The target is a DsrE family protein from Bacillales.

Target sequence: MKKVAIIIHASENEMGRALHGLLYAQELHDAKHDVKLYFDGMGTVWVKLFEDPSHMLNPLYKAVKATGVIAGICQSCASSFGVTEEVVSSGITPLAESEGHLSLEKLIAADYQIMIL

Starting binder sequence: GPISREEARRRAARHLRVLAERAAREGRSLSRRLIRLAYRIFEQFPDEAEAKRKVDALADVMFNQ

Here is the predicted structure of the unmutated complex.
């Protein structure tokens, strides 16, 4: 069993990267690894996009969300990119662990391998 | 309106056969991931034309990365 943190930074124009974040999270989860998926930086916009029921990736997103691997989203970044309301309605935990941001050190200290997409 | 899961899956299989034949003419095959996602899309989007467009867009993303 491995510990993997996948952190989506992909901009809204980089759907292939956001897609693979979901695919890798599901693959690693199905293989019984300890997987955590995060949204950070510009990637926080993907919570708004994925939660939209009309988005082509919404079905995959809902399946991944149902596994419980989505562990959080950077609160400061979500605010900066204007998706705070979507984060609240999504139920994803907003993280302000390090001066309003997601803490990378917390993941490293817990022995997670880090994958940034 | 809503359609049955069985009808959605039949629609997906039919469109995937079209895509698979097209891919084969170009020397390619559809990935298992694309196939699984196509079924999910057809099950969620009951408008067949819309579901086809979404699957086609997904295939382009997966083939052109």
């Amino acid at each position: 069993m491995k510990k993997v943190a996948i952190i989506i930074h992909a901009s809204e124009n980089e759907m292939g990267r956001a897609l693979h974040g979901l695919l890798y999270a599901q693959e690693l989860h199905d293989a019984k690894h300890d997987v955590k998926l995060y949204f950070d930086g510009m990637g926080t916009v993907w919570v708004k996009l994925f939660e939209d029921p009309s988005h082509m990736l919404n079905p995959l997103y809902k399946a991944v969300k149902a596994t419980g691997v989505i562990a959080g989203i950077c609160q400061s970044c979500a605010s900066s990119f204007g998706v705070t309301e979507e984060v609240v309605s999504s139920g994803i935990t907003p993280l302000a662990e390090s001066e309003g941001h997601l803490s990378l050190e917390k993941l490293i200290a817990a022995d997670y391998q880090i994958m940034i997409l | 309106g809503p359609i049955s899961r069985e009808e959605a899956r039949r629609r997906a299989a039919r469109h995937l056969r079209v895509l698979a034949e097209r891919a084969a003419r170009e020397g390619r095959s559809l990935s298992r991931r694309l196939i699984r996602l196509a079924y999910r899309i057809f099950e969620q989007f009951p408008d067949e034309a819309e579901a086809k467009r979404k699957v086609d867009a997904l295939a382009d993303v997966m083939f052109n990365q």

All structures and binding effects described here were computed, and none was measured.

## Mutant 1: S29I

The binder's S29 sat in a loop with no lasting target contact. Changing it to isoleucine was predicted to be harmless. I29 stayed clear of the target too, so its extra hydrophobic surface probably had nothing to bury against. The starting design remained the current lead.

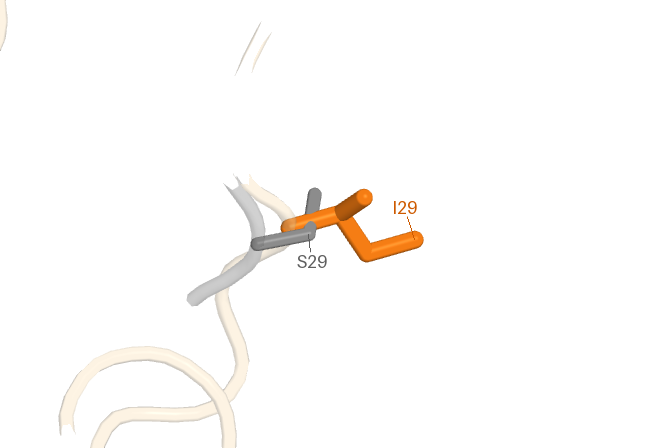
S29I, with no target residue near enough to draw; close-ups show old side chains in gray, new ones in orange and target residues in blue. These views use one predicted model apiece and draw its polar contacts as dashes; only those that persist from model to model count as bonds in the text.

## Mutant 2: Q44V

Q44, on binder helix 2, hydrogen bonded to the target's N58, K62 and P53 backbone, and rested against P59. The valine mutation was predicted to be harmful and was dropped. No reliable bound pose emerged, plausibly because valine is short and has no side-chain hydrogen bonding groups.

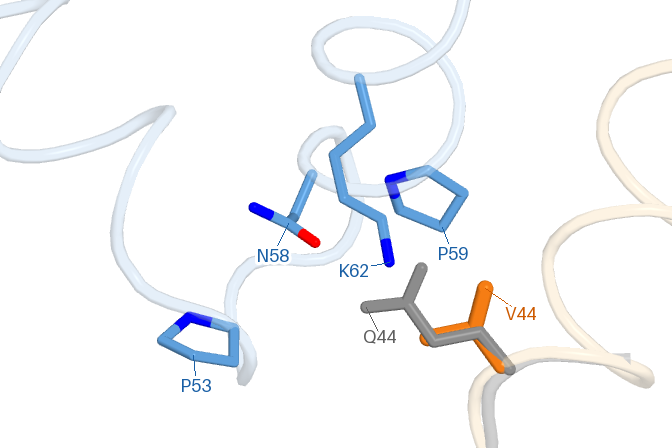
Q44V overlaid on the earlier pose, with target P53, N58, P59 and K62.

## Mutant 3: A57E

On binder helix 3, A57 touched the target's M56. Glutamate here was predicted to be harmless, and the current lead stood. E57 kept the M56 contact, perhaps through its methylene groups, while its charge found no partner.

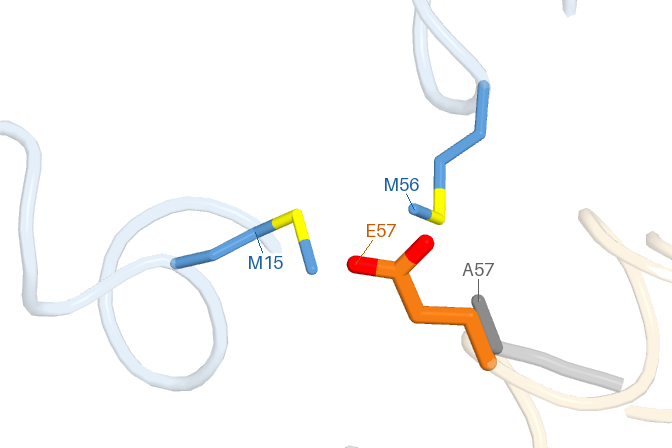
A57E beside target M15 and M56.

## Mutant 4: R40L

The binder's R40, on helix 2, lay against target P59. The swap to leucine was predicted to be harmless but was not adopted. L40 also met P59, and binder R36 gained a hydrogen bond to target Q26. Either leucine or arginine's aliphatic stem could apparently cover the proline ring.

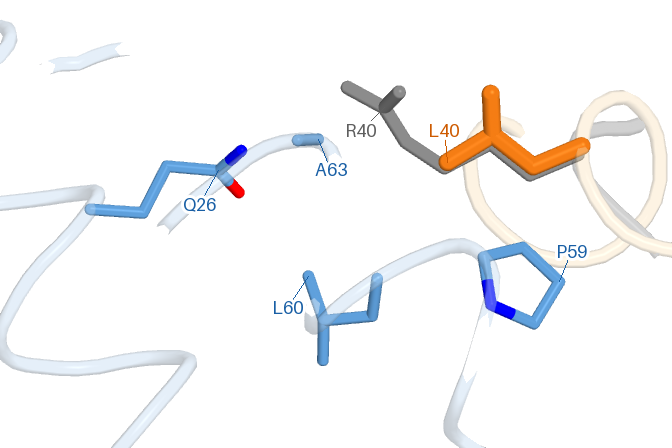
R40L with target Q26, P59, L60 and A63.

## Mutant 5: R40L, F45D, K54R

Besides R40 at target P59, this mutant changed the binder's loop residue F45, which covered target S54 and P59, and helix 3's K54, which hydrogen bonded to the S54 backbone and touched M56.

The trio was predicted to be harmful and was discarded, with its placement on the target uncertain. Since R40L alone was tolerated, suspicion fell on the other two. Aspartate would trade an aromatic face for a charge beside a proline, though K54R could also have contributed.

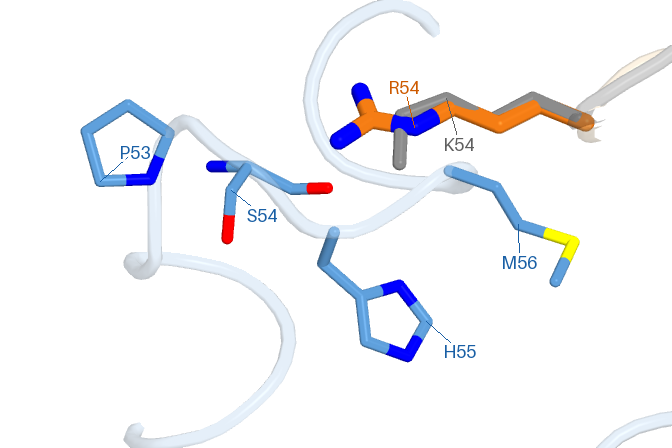
K54R overlaid on the earlier pose, with target P53, S54, H55 and M56.

## Mutant 6: F45I, K54F, A57Y

The binder's F45, K54 and A57 together contacted target S54, M56 and P59. Replacing all three was predicted to be harmful, leaving the current lead unchanged. The model found no convincing pose. Phenylalanine could not supply lysine's hydrogen bond, and two new rings may have crowded M56, but no single mutation could be blamed.

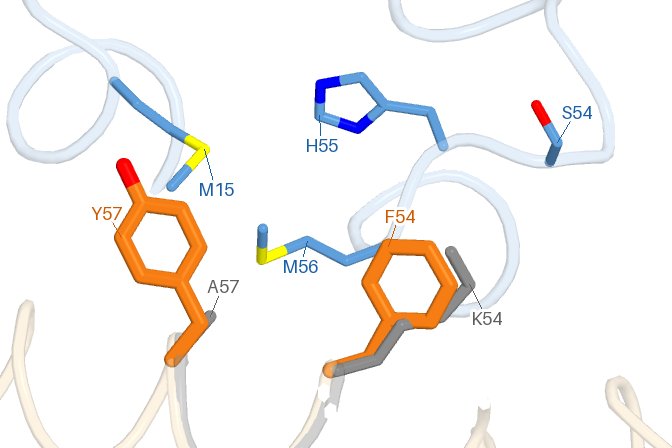
K54F and A57Y overlaid on the earlier pose, with target M15, S54, H55 and M56.

## Mutant 7: R22S, R33K, R40L

R22, on binder helix 1, had no persistent target contact. On helix 2, R33 leaned on target L23 and formed a salt bridge with E27, while R40 touched P59.

This combination was predicted to be helpful and became the current lead. K33 kept both interactions, L40 stayed on P59, and S22 remained off the interface, so the contacts did not explain the gain. R40L had been neutral alone, which pointed to the other mutations or to a joint effect.

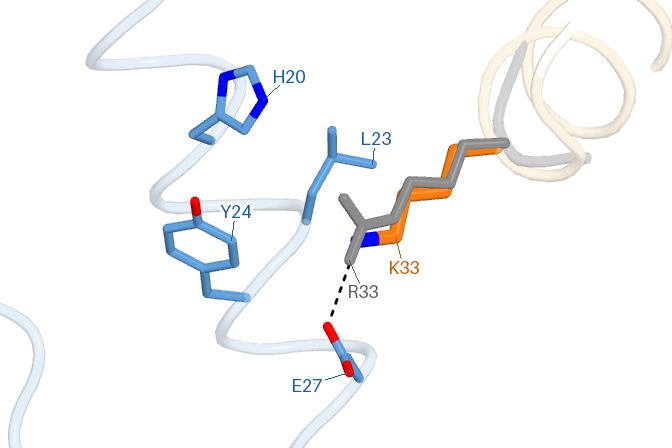
R33K with target H20, L23, Y24 and E27.

## Mutant 8: L37H, K54R, L58M

Binder L37 on helix 2 and L58 on helix 3 packed against target L60 and L19, respectively. K54 engaged the target's S54 backbone and M56.

These mutations were predicted to be very harmful and were rejected. The binding arrangement became uncertain. A polar histidine may have suited L60 poorly, and K54R had now appeared in two unfavorable mutants, but neither was tested alone.

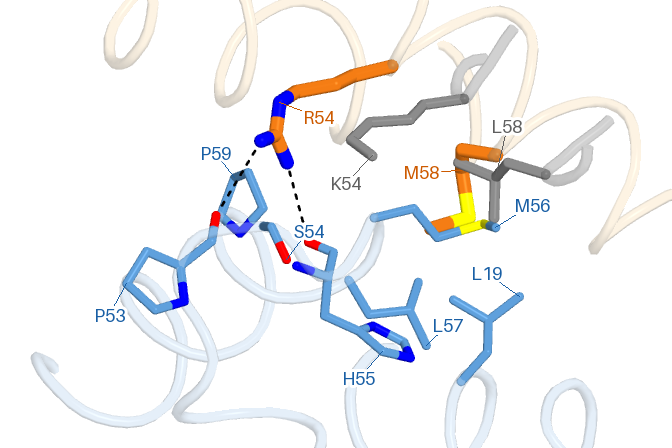
K54R and L58M with target L19, P53, S54, H55, M56, L57 and P59.

## Mutant 9: L58A

Here the binder's L58, against target L19, was shortened on its own. Alanine was predicted to be helpful, making this the current lead.

A58 only grazed target M56, but helix 2 gained contacts: R36 formed a salt bridge with target D30, and L40 reached target L60. Removing bulk probably let the binder settle differently, gaining more elsewhere than it gave up locally.

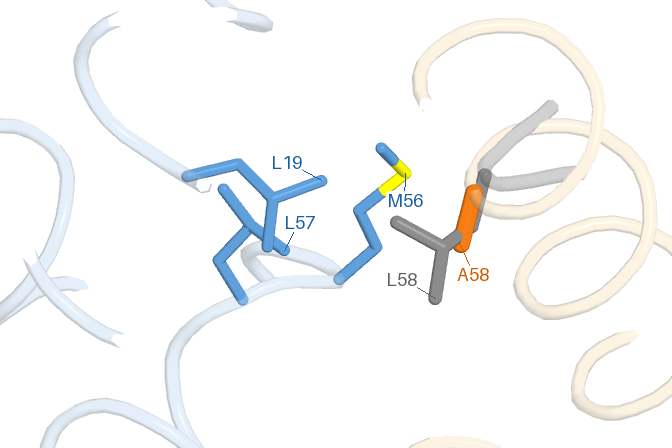
L58A with target L19, M56 and L57.

## Mutant 10: A13R, A23L

Neither of these alanines on binder helix 1 had a steady hold on the target. Together, the mutations were predicted to be helpful, and both entered the current lead.

The new side chains also stayed off the target, although the binder's terminal Q65 gained a hydrogen bond to the target's G16 backbone. An indirect effect through the binder's own fold was possible, but the cause was unclear.

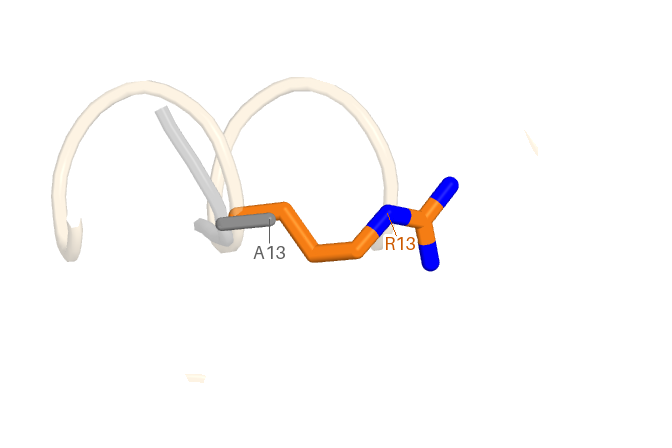
A13R, with no target residue close enough to show.

## Mutant 11: K33R, A58L

Binder K33 lay against target L23 and paired with E27, while A58 brushed target L19 and M56. Restoring the original residues was predicted to be harmful, so K33 and A58 stayed.

R33 retained the salt bridge, L58 pressed on L19, and binder L37 regained contact with target L60. However, the binder lost R36's bridge to D30, L40's contact with L60 and V61's with L19. Losing both gains seen with L58A supported the idea that leucine changed how the binder sat, though K33R may have shared the blame.

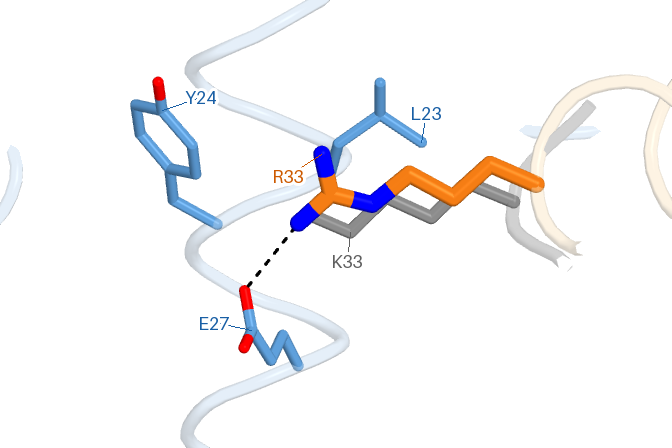
K33R with target L23, Y24 and E27.

## Mutant 12: Q44E

The binder's Q44 still touched target P59 and hydrogen bonded to N58, K62 and the P53 backbone. Its acidic counterpart was predicted to be harmful and was not kept.

E44 stayed on P59 and formed a salt bridge with K62, and binder L37 picked up target L60, but the bonds to P53 and N58 disappeared. Glutamine's amide both donates and accepts hydrogen bonds, whereas a carboxylate only accepts. One charge pair apparently could not replace that network.

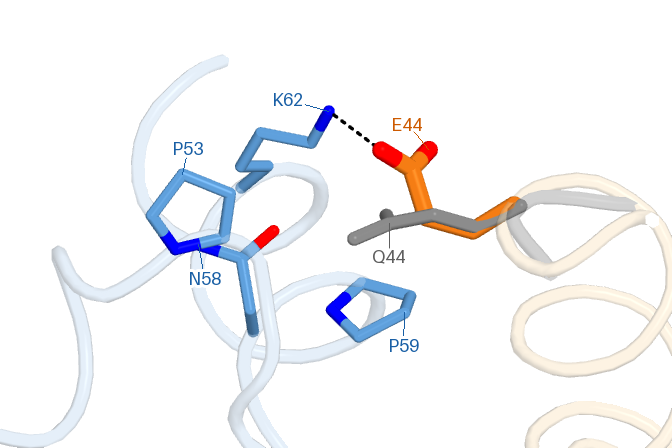
Q44E with target P53, N58, P59 and K62.

## Mutant 13: M62Q

M62, on binder helix 3, only skimmed target L19, H20 and L23. The glutamine mutation was predicted to be very harmful, and methionine was retained.

Q62 made no lasting contact, and neighboring V61 lost target L19. Such light contacts hardly explained so large a penalty. Methionine may have shielded this largely hydrophobic patch or helped position the helix.

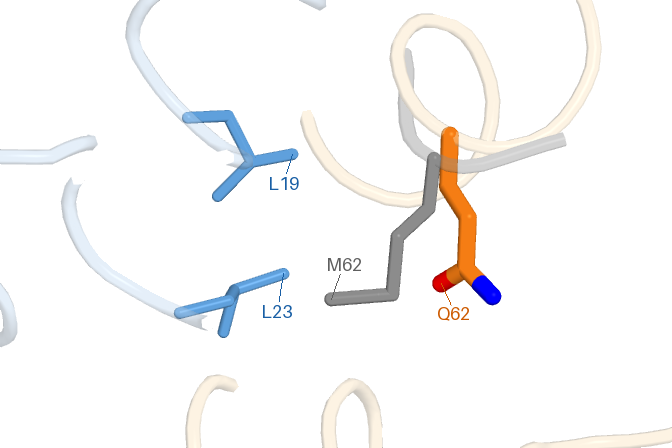
M62Q with target L19 and L23.

## Mutant 14: S22R, K33R, L40R

This mutant reversed the mutations of mutant 7. Binder S22 was off the interface, K33 contacted target L23 and E27, and L40 covered P59 and L60.

The reversal was predicted to be harmful, and the current lead held. R22 had no steady contact, while R33 kept the salt bridge and lay against target L23 and Y24. R40 touched P59 and A63 but missed L60. Losing that leucine pairing may have mattered, although the three effects could not be separated.

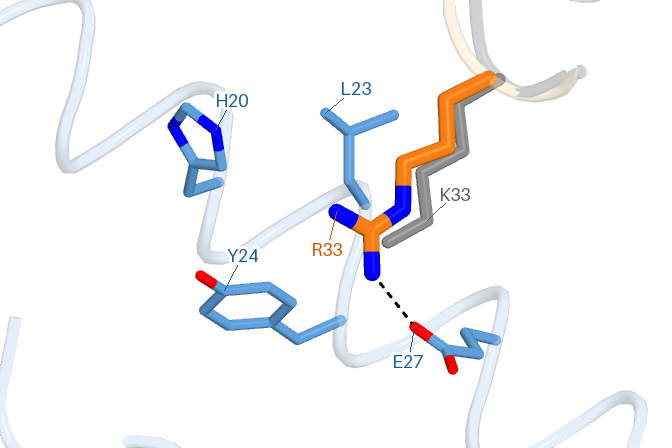
K33R with target H20, L23, Y24 and E27.

## Mutant 15: K33I, L40E

Binder K33 supplied the positive charge for target E27, and L40 supplied hydrophobic cover for P59 and L60. Changing both was predicted to be very harmful, and the pair was set aside. No dependable pose was obtained. Isoleucine could not form the salt bridge, and glutamate would put a charge on a nonpolar patch, so either could have been responsible.

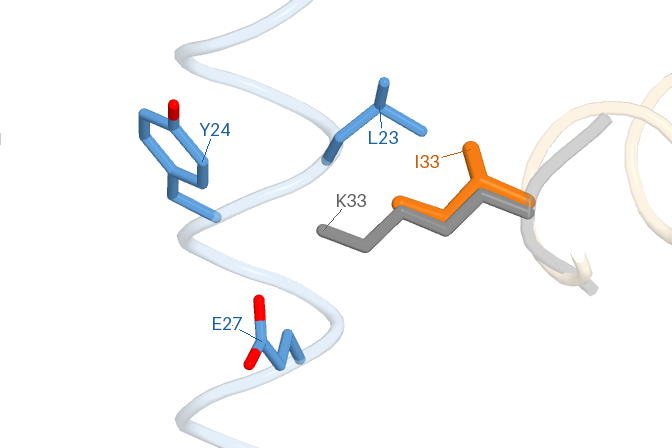
K33I overlaid on the earlier pose, with target L23, Y24 and E27.

## Mutant 16: R36Y, Q44Y, Q65N

Binder R36 touched target Q26 and paired with D30, Q44 held its network around P53, N58 and K62, and Q65 bonded to the G16 backbone.

The set was predicted to be very harmful and was not carried forward. The model could not place it with confidence. Tyrosines would remove R36's charge and Q44's amide, and asparagine would shorten Q65's reach, probably disturbing several polar anchors at once.

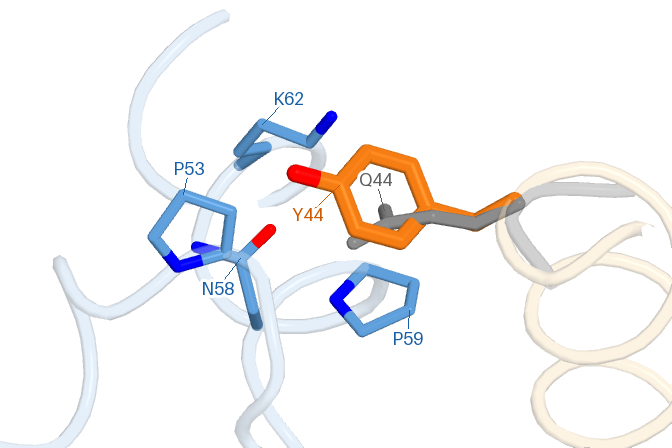
Q44Y overlaid on the earlier pose, with target P53, N58, P59 and K62.

## The final design and what the predictions favored

Mutant 10 was the best overall, carrying A13R, R22S, A23L, R33K, R40L and L58A. It was predicted to bind far better than the starting design, with a confidently modelled interface.

Final binder sequence: GPISREEARRRARRHLRVLAESLAREGRSLSRKLIRLAYLIFEQFPDEAEAKRKVDAAADVMFNQ

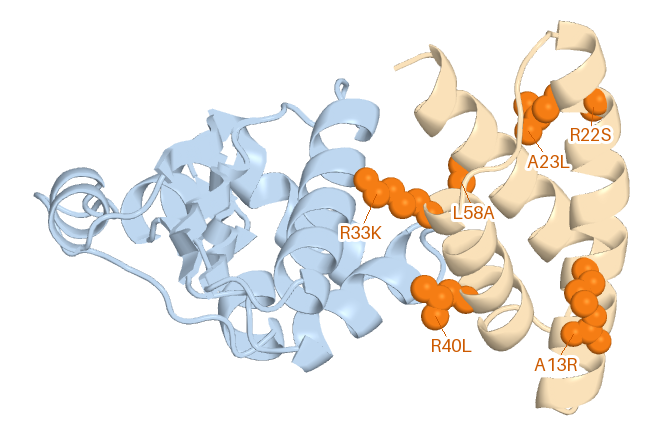
The final complex, with the target in pale blue, the binder in pale orange and the mutated side chains as orange spheres.

On binder helix 2, the predictions favored positive residues facing the target's acids, K33 at E27 and R36 at D30. Leucine at binder position 40 suited target P59 and L60, though it gave no gain alone. Position 44 favored glutamine, whose amide linked target P53, N58 and K62.

Further along the binder, the favored design kept aromatic F45 over target P53, S54 and P59, and K54 at the S54 backbone and M56, although neither was varied alone. Position 57 accepted alanine or glutamate beside M56, while position 58 preferred small alanine to leucine. Hydrophobic V61 and M62 lay near target L19, and Q65 reached the G16 backbone.

The clearest things to avoid, by these predictions, were valine or glutamate at binder position 44, glutamine at 62 and leucine's bulk at 58. Combinations that removed salt bridges or put polar groups on the target's P59 and L60 patch also fared poorly.